# Reading a nanobody's interface with a helix-turn-helix regulator

Our target is a helix-turn-helix transcriptional regulator from Mycobacteriales, or possibly one domain of it: MPSGSRTIGRAHAHMVDRIRTEMAMVEINQSRLAQLSGVPETTLSKILNSQSVLDVEQAGAIAGAFGLELWELIVPGHAISRSQRRKRERATQRTTAQ

Our starting binder is this nanobody: QVQLAESGGGLVQPGGSLRLSCSASGGSFSIIRMGWYRQAPGKQRELVASIGMNDYPSTNYADSVKGRFTISRDNVEKRVYLEMNNLKPEDTAVYYCNAPGIRDDYWGQGTQVTVSS

Folding the sequences together gives this model.
Amino acid sequence: MPSGSRTIGRAHAHMVDRIRTEMAMVEINQSRLAQLSGVPETTLSKILNSQSVLDVEQAGAIAGAFGLELWELIVPGHAISRSQRRKRERATQRTTAQ
Amino acid sequence: QVQLAESGGGLVQPGGSLRLSCSASGGSFSIIRMGWYRQAPGKQRELVASIGMNDYPSTNYADSVKGRFTISRDNVEKRVYLEMNNLKPEDTAVYYCNAPGIRDDYWGQGTQVTVSS
Repeated sequence: MPSGSRTIGRAHAHMVDRIRTEMAMVEINQSRLAQLSGVPETTLSKILNSQSVLDVEQAGAIAGAFGLELWELIVPGHAISRSQRRKRERATQRTTAQ
Repeated sequence: QVQLAESGGGLVQPGGSLRLSCSASGGSFSIIRMGWYRQAPGKQRELVASIGMNDYPSTNYADSVKGRFTISRDNVEKRVYLEMNNLKPEDTAVYYCNAPGIRDDYWGQGTQVTVSS
């Protein structure tokens, strides 16, 4: 195995925190996120527990499950929230006045 | 509401092939992933394959079907296909089209696949 170190650091921790926040907001668990994203649940568990790195394709799939662009998953929550709201409002067909 | 309709099931000999089709209508633009589950008598429903219907078209296959089954999509028509090759008796089940939502799953009626010598 290559001995090259891939540090699971602040960026990974931020993305995991963002993913967990989105899961809580829409009230879904890991199993549901796996269904929505297509990322196998065991892989998702390792990612969320910082036991495996999150690659770009997995990040994109997870962002897509929440209706987010990849960059919205990466950028801190305040900026993502403004951008997310505008995109979701333009994209949604639901009459969600409530 | 999303409505899913399956077709293509049937009776086939071991080693044979079938192609399942599923179409989505009614709100299908909101679907981000579609796939197939199956349920054999006395067993729990299990994932067979799924594919992304958005900008991230990743595939996911059950280990038992890798190399034999291929999922594909027509994102314009909101259709998915399951090409099933080298079928085995253990593939006998009712196959259900599925599209998960945030809170609600959407399911088709199911199509029977029987692999019998």

The site we are looking at is part helix and part loop. One stretch of the target, from Val26 to Gly38, mixes hydrophobic residues such as Ile28 and Leu36 with charged ones, Glu27 and Arg32. A second, from Gly60 to Trp71, is rich in glycine and alanine and includes Glu69. Arg94 joins them from near the end of the chain.

Numbering is sequential along each chain, so nanobody positions follow no antibody scheme. All the structures and outcomes we discuss are predicted by a model, and none has been checked by experiment. Each variant is built on the best design so far, which we call the baseline, and compared with it.

## 1. Y56T and G101L

We begin with Y56T in the binder's CDR2 loop and G101L in CDR3, and the variant ranks lower. One substitution removes an aromatic ring, and the other puts bulk on a flexible glycine. Neither this variant nor the starting design can be placed reliably on the target, so we have no contacts to compare.

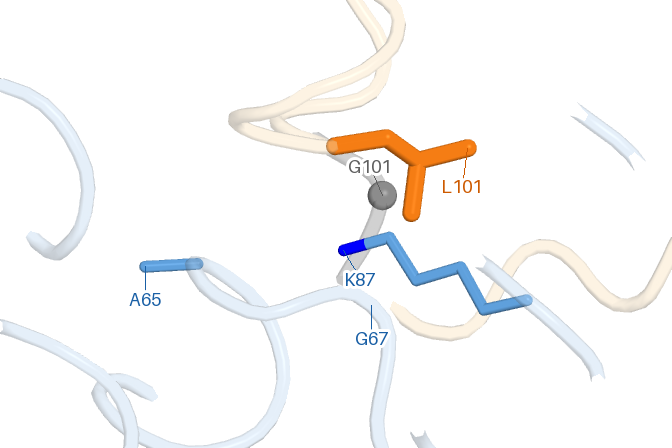
G101L near target Ala65, Gly67 and Lys87, with the old binder overlaid on the new pose, the old side chain gray, the new one orange and target residues blue. Each close-up shows one of several predicted models, with close polar atoms joined by dashes; some don't hold up in repeat predictions, and the text doesn't count them.

## 2. R33Y

R33Y, in CDR1, gives a predicted loss. A flexible, positive side chain becomes a neutral aromatic one, but the binding geometry is too uncertain to tell us whether charge or shape matters.

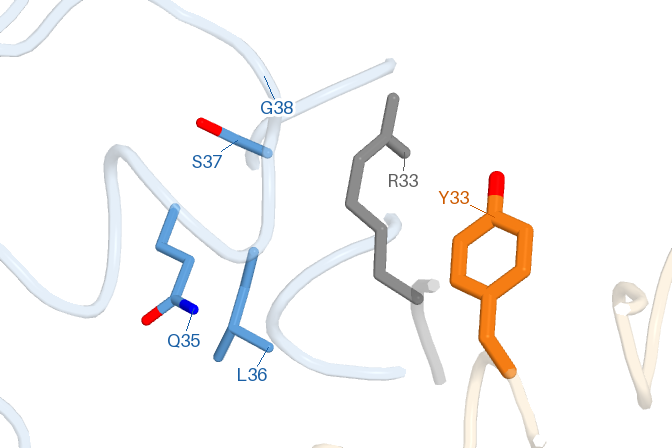
R33Y beside target Gln35, Leu36, Ser37 and Gly38.

## 3. F29W and R33K

With F29W and R33K, both in CDR1, predicted binding is reduced. These are conservative substitutions that keep a ring and a positive charge. With no dependable pose, we cannot trace the loss to either.

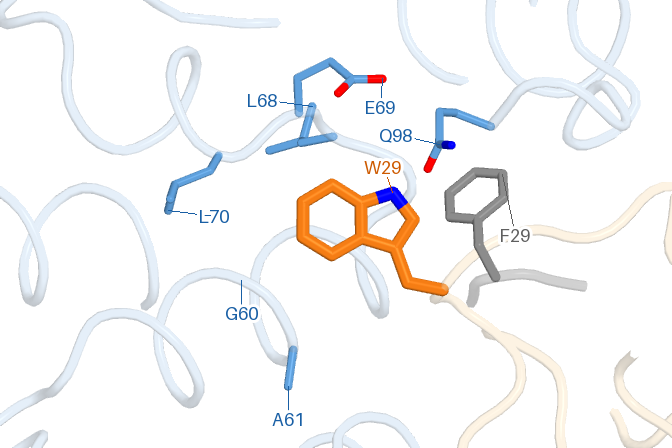
F29W in an overlay of the two binders, near target Gly60, Ala61, Leu68 and Glu69.

## 4. N54G and I102D

Pairing N54G in CDR2 with I102D in CDR3 comes out behind in the prediction. The binder loses an amide and trades a hydrophobic side chain for an acid, and its placement stays unresolved.

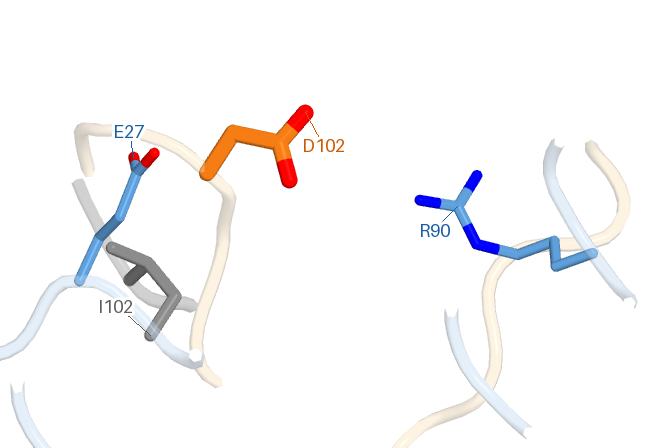
I102D in overlay, with target Glu27 and Arg90.

## 5. R33T and D105K

R33T with D105K ranks lower. CDR1 gives up a positive charge while a negative one in CDR3 is reversed. Again we have no trustworthy contacts to explain the result.

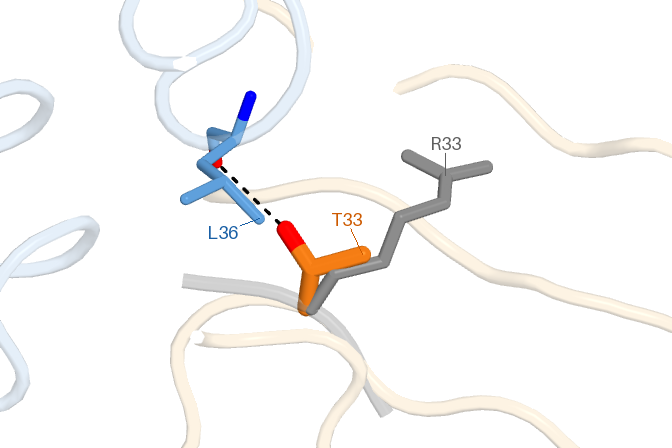
R33T in overlay, next to target Leu36.

## 6. R33H and Y56W

Now take R33H and Y56W, which together bring a predicted loss. Histidine is shorter than arginine and mostly neutral, and tryptophan enlarges the CDR2 ring. Where either would meet the target is unclear.

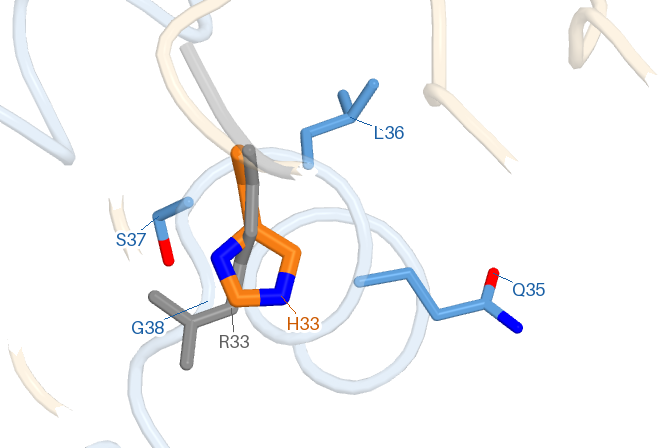
R33H in overlay, along target Gln35 to Gly38.

## 7. F29R and R33S

Predicted binding is reduced when F29R is combined with R33S. In effect, the arginine moves along CDR1 and a phenyl ring disappears, still without a convincing pose.

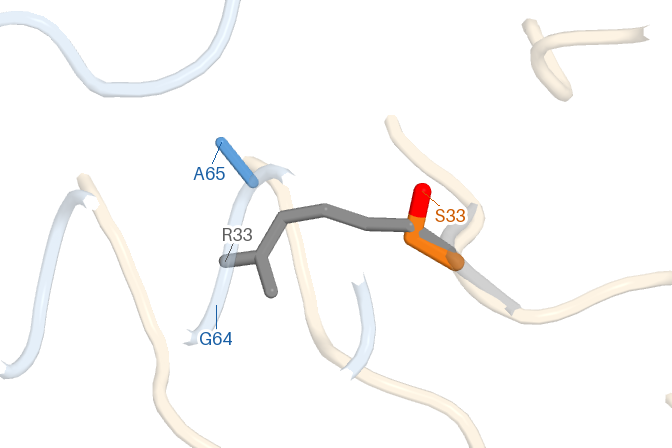
R33S in overlay, with target Gly64 and Ala65.

## 8. Y56L

Y56L alone comes out behind in the prediction. Leucine keeps hydrophobic character in CDR2 but lacks tyrosine's ring and hydroxyl, and the uncertain structure cannot tell us which is missed. Our baseline is still the starting design.

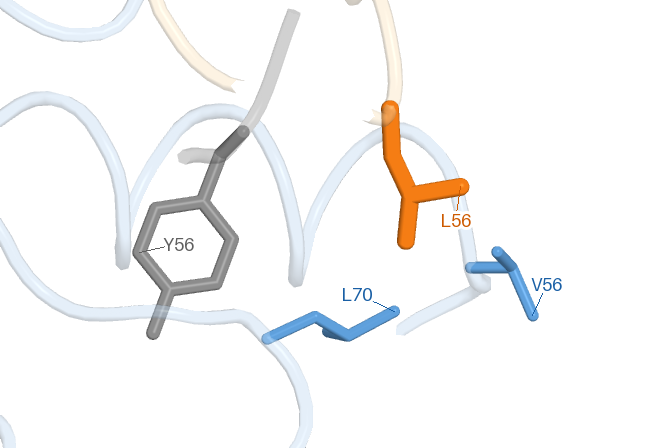
Y56L in overlay, near target Val56 and Leu70.

## 9. F29S and G101T

F29S in CDR1 with G101T in CDR3 ranks higher, and we now have a pose we can interpret. The backbone of binder Thr101 hydrogen-bonds to target Arg32, while binder Ser29 makes no consistent contact.

Threonine may restrain a loop that glycine leaves mobile, or removing the phenyl ring may help CDR1 settle. Because the substitutions arrive together, we cannot divide the credit. Both enter the baseline.

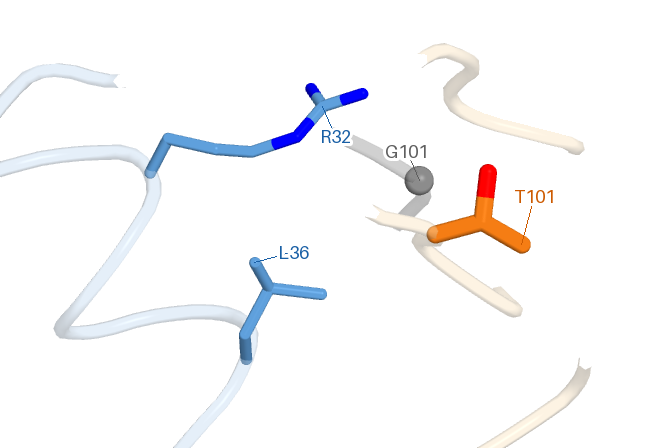
G101T beside target Arg32 and Leu36.

## 10. D105S

With D105S in CDR3, predicted binding is essentially unchanged. Binder Asp105 forms a salt bridge with target Arg32 and a hydrogen bond to Gln35, whereas serine only grazes them.

Why does that cost so little? Elsewhere, a close approach between two acids, binder Asp55 and target Glu69, also disappears, which may compensate. The baseline keeps Asp105.

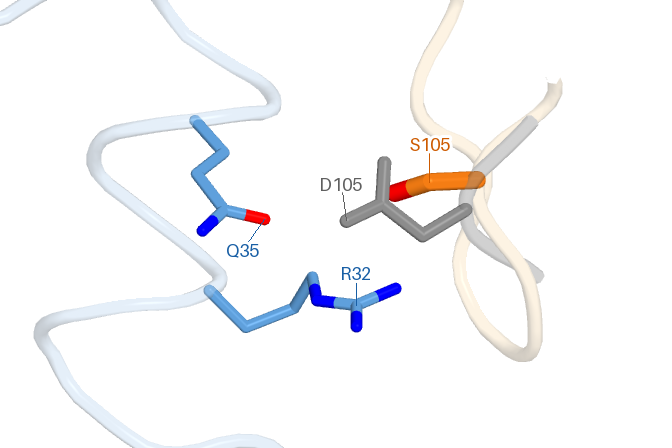
D105S with target Arg32 and Gln35.

## 11. P100L

P100L in CDR3 produces a large predicted gain. Proline and leucine both rest against target Gln35 and Leu36, so the partners are the same, but the surrounding interface adjusts. Binder Asn54 now meets target Gly64, binder Ser58 hydrogen-bonds to the backbone of target Ser37, and the backbone of binder Ile102 bonds to target Arg32. Meanwhile, binder Arg33 and Asn60 stop packing against target Gly38, and binder Asp105 loses its bond to target Gln35.

Proline's ring restricts the backbone. A plausible reading is that leucine lets CDR3 sit better while still covering a partly hydrophobic patch of helix. We carry Leu100 forward.

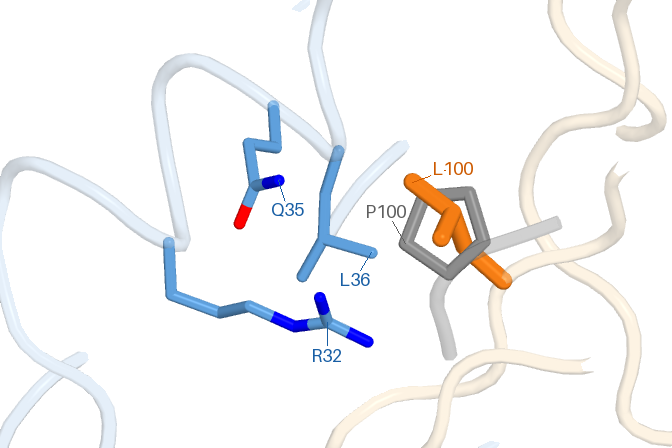
P100L with target Arg32, Gln35 and Leu36.

## 12. I102D

I102D, this time alone, produces a large predicted loss. In CDR3, Ile102 lies against target Val26 and Ile28. Aspartate gives up that packing, keeps the backbone hydrogen bond to target Arg32 and forms a salt bridge with target Arg90. The pose shifts too, adding contacts from binder Asp55 to target Glu69 and from binder Tyr56 to target Trp71.

Notice that new contacts need not mean a better design. The likely problem is a charged group where the target offers a hydrophobic surface. Ile102 stays.

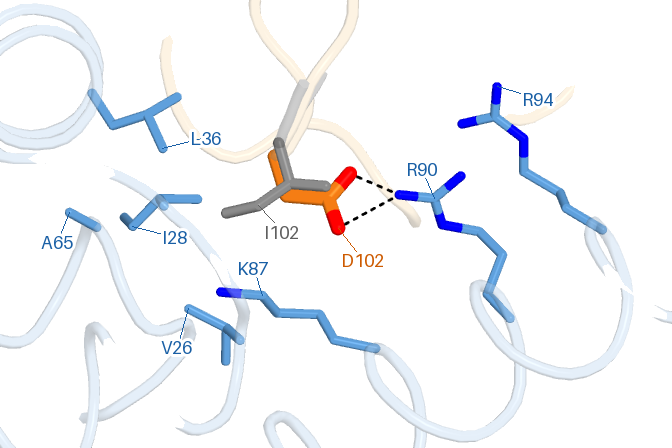
I102D among target residues including Val26, Ile28 and Arg90.

## 13. I32M and R103W

Combining I32M in CDR1 with R103W in CDR3 improves predicted binding. At binder position 32, isoleucine touches target Leu36 and Ala65, while the longer, unbranched methionine reaches Gly67. At binder position 103, tryptophan keeps arginine's hydrogen bond to the backbone of target Val26, but trades a salt bridge with Glu27 for packing against Val26. Binder Ile102 also loses touch with target Ile28.

Either new side chain could be the better fit, and this pair alone cannot tell us which. Both join the baseline.

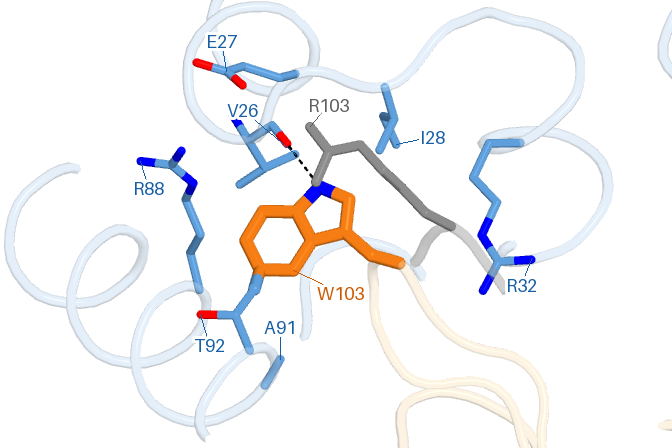
R103W with target residues including Val26, Glu27 and Ile28.

## 14. W103R

W103R puts the arginine back, and the variant ranks about the same. Arginine hydrogen-bonds to the backbones of target Val26 and Glu27, but loses tryptophan's packing and sits near the like charge of target Arg94.

So position 103 tolerates either residue, which suggests that binder Met32 supplies much of the preceding gain. Yet its contact with target Gly67 is absent here, so the contacts do not explain that benefit. The baseline retains Trp103.

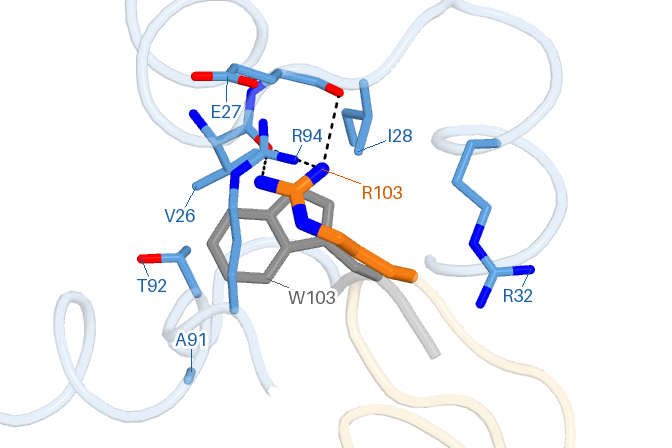
W103R with target residues including Val26, Glu27 and Arg94.

## 15. Y56F and W103R

Y56F together with W103R ranks lower. Binder Tyr56 leans on target Trp71 and uses its backbone to hydrogen-bond to Glu69, whereas phenylalanine holds no lasting contact. Binder Arg103 keeps the bond to the backbone of target Val26 and replaces the packing there with a salt bridge to Glu27.

Since W103R alone is about neutral, suspicion falls on Y56F. The lost hydrogen bond comes from the backbone, so tyrosine's hydroxyl may help indirectly, by positioning CDR2. We keep neither substitution.

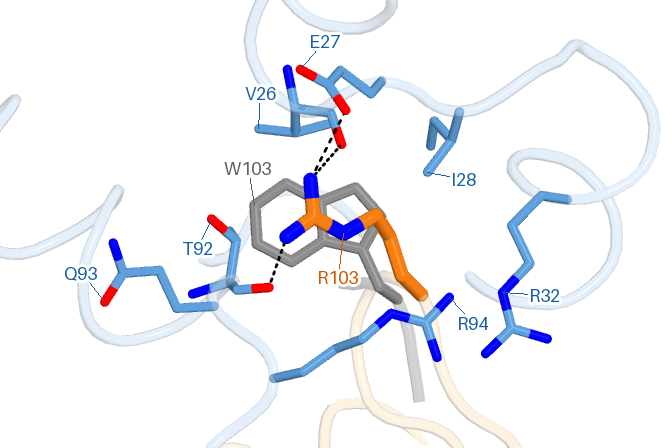
W103R near target Val26, Glu27, Arg32 and Arg94.

## 16. N54L and D105G

With N54L in CDR2 and D105G in CDR3, the variant comes out far behind in the prediction. In the baseline, binder Asn54 fits against target Gly64 and Glu69 and hydrogen-bonds to the backbone of Leu68, while binder Asp105 pairs with target Arg32. After the substitutions, the nanobody can no longer be placed reliably.

Serine's tolerance at 105 makes the missing Asn54 amide a tempting explanation, but glycine could also loosen CDR3 in a way serine does not. The baseline stands.

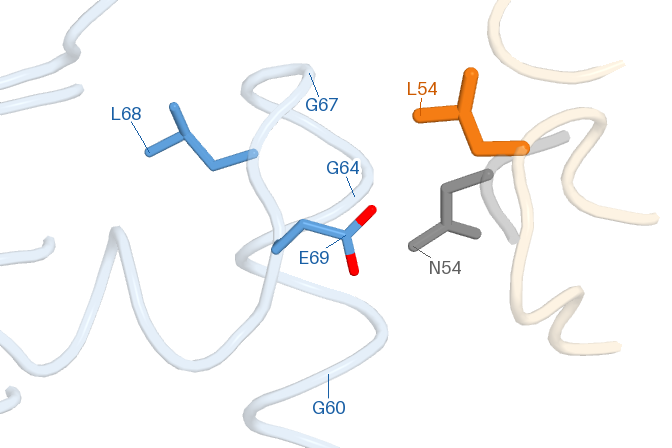
N54L with target Gly60, Gly64, Gly67, Leu68 and Glu69.

## 17. L100F and T101E

L100F and T101E, neighbors in CDR3, reduce predicted binding. Phenylalanine meets target Gln35 and Leu36 just as leucine does, and glutamate preserves threonine's backbone hydrogen bond to target Arg32. The contacts therefore leave the loss unexplained. The rigid ring or the added charge might fit less well, and neither is carried forward.

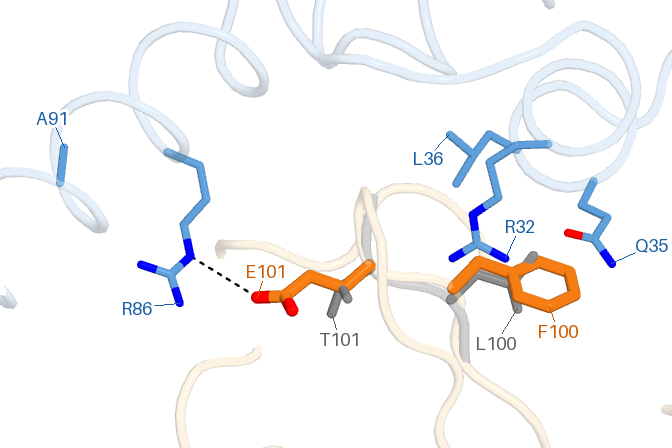
L100F and T101E near target Arg32, Gln35 and Leu36.

## 18. R33A and Y56F

R33A in CDR1 with Y56F in CDR2 ranks far lower. Binder Arg33 lies along target Leu36 and Ser37 and hydrogen-bonds to the Ser37 backbone, but alanine retains only the Leu36 contact. Binder Phe56 touches target Gly60, in place of tyrosine's contacts with Glu69 and Trp71.

Two loops lose interactions at once, which may account for the size of the drop, though we cannot assign R33A its own share. The baseline is unaltered.

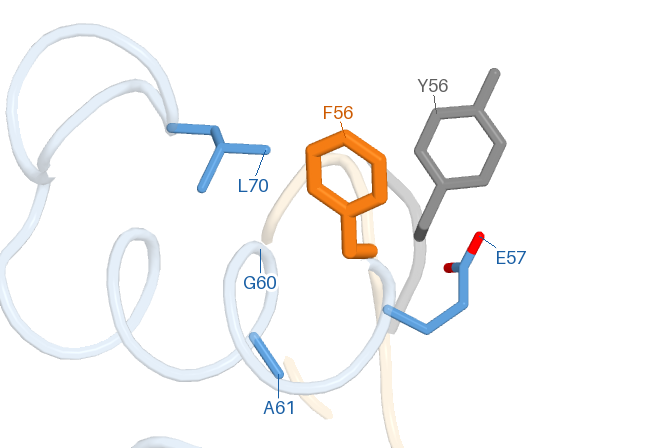
Y56F in overlay, with target Glu57, Gly60, Ala61 and Leu70.

## 19. M32I and G52L

M32I in CDR1 and G52L in CDR2 give a predicted loss. Binder residue 32 leaves target Gly67 and returns to Leu36 and Ala65. Binder Leu52 reaches target Ala61 and Gly64, where glycine has no regular partner, and binder Arg33 gains a hydrogen bond to the backbone of target Leu36.

Despite the added contacts, leucine may crowd the helix, the methionine may be missed, or both. Neither substitution is kept.

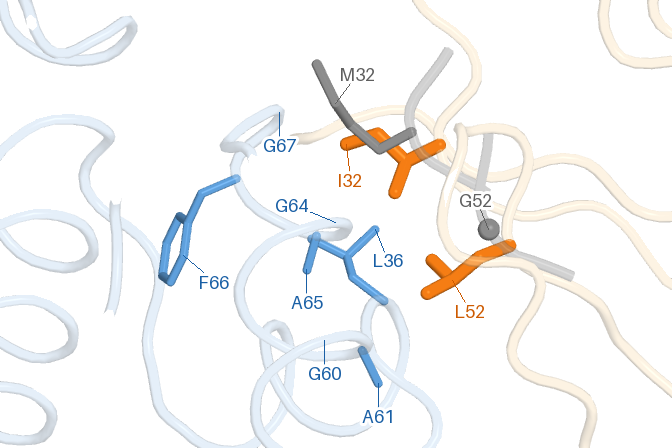
M32I and G52L with target residues including Leu36, Ala61, Gly64, Ala65 and Gly67.

## What this target wants from a binder

Our best design comes from variant 13 and carries F29S, I32M, P100L, G101T and R103W. It ranks far higher than the start, and its interface is predicted with confidence.

Here is its sequence: QVQLAESGGGLVQPGGSLRLSCSASGGSSSIMRMGWYRQAPGKQRELVASIGMNDYPSTNYADSVKGRFTISRDNVEKRVYLEMNNLKPEDTAVYYCNALTIWDDYWGQGTQVTVSS

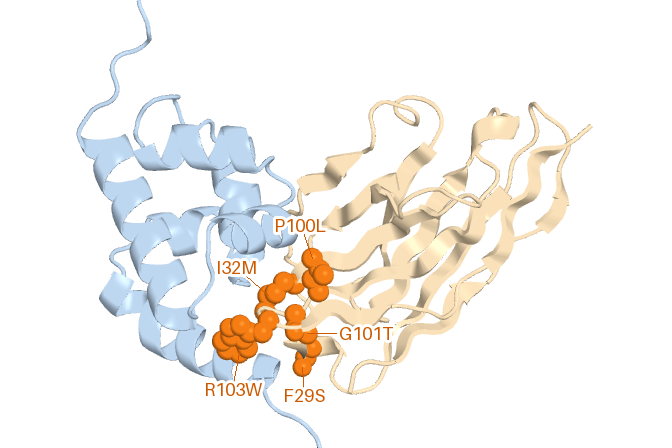
The whole final complex, with the target pale blue, the binder pale orange and side chains that differ from the start as orange spheres.

In CDR3, the predictions favor aliphatic side chains on a backbone that can hydrogen-bond. Binder Leu100, the clearest single improvement, covers target Gln35 and Leu36, and binder Ile102 covers target Val26. The backbones of binder Thr101, Ile102 and Asp104 all engage target Arg32. Binder Asp104 and Asp105 form salt bridges with target Arg94 and Arg32, respectively. There is some freedom here, since serine does about as well at 105, and so does arginine at 103.

In the other loops, the predictions favor methionine at binder position 32, along with polar side chains that can reach the target's backbone: binder Arg33 at target Ser37, and binder Asn54 at target Leu68. They also favor tyrosine at 56, against target Trp71. Much of this evidence comes from paired substitutions, so we hold it more loosely.

What should we avoid? The predictions argue against an acid at 102, against replacing Arg33 or Tyr56 and, more tentatively, against leucine at 52 or 54 and the combination of a ring at 100 with an acid at 101. Above all, they favor preserving hydrophobic fit and backbone hydrogen bonds over simply adding contacts.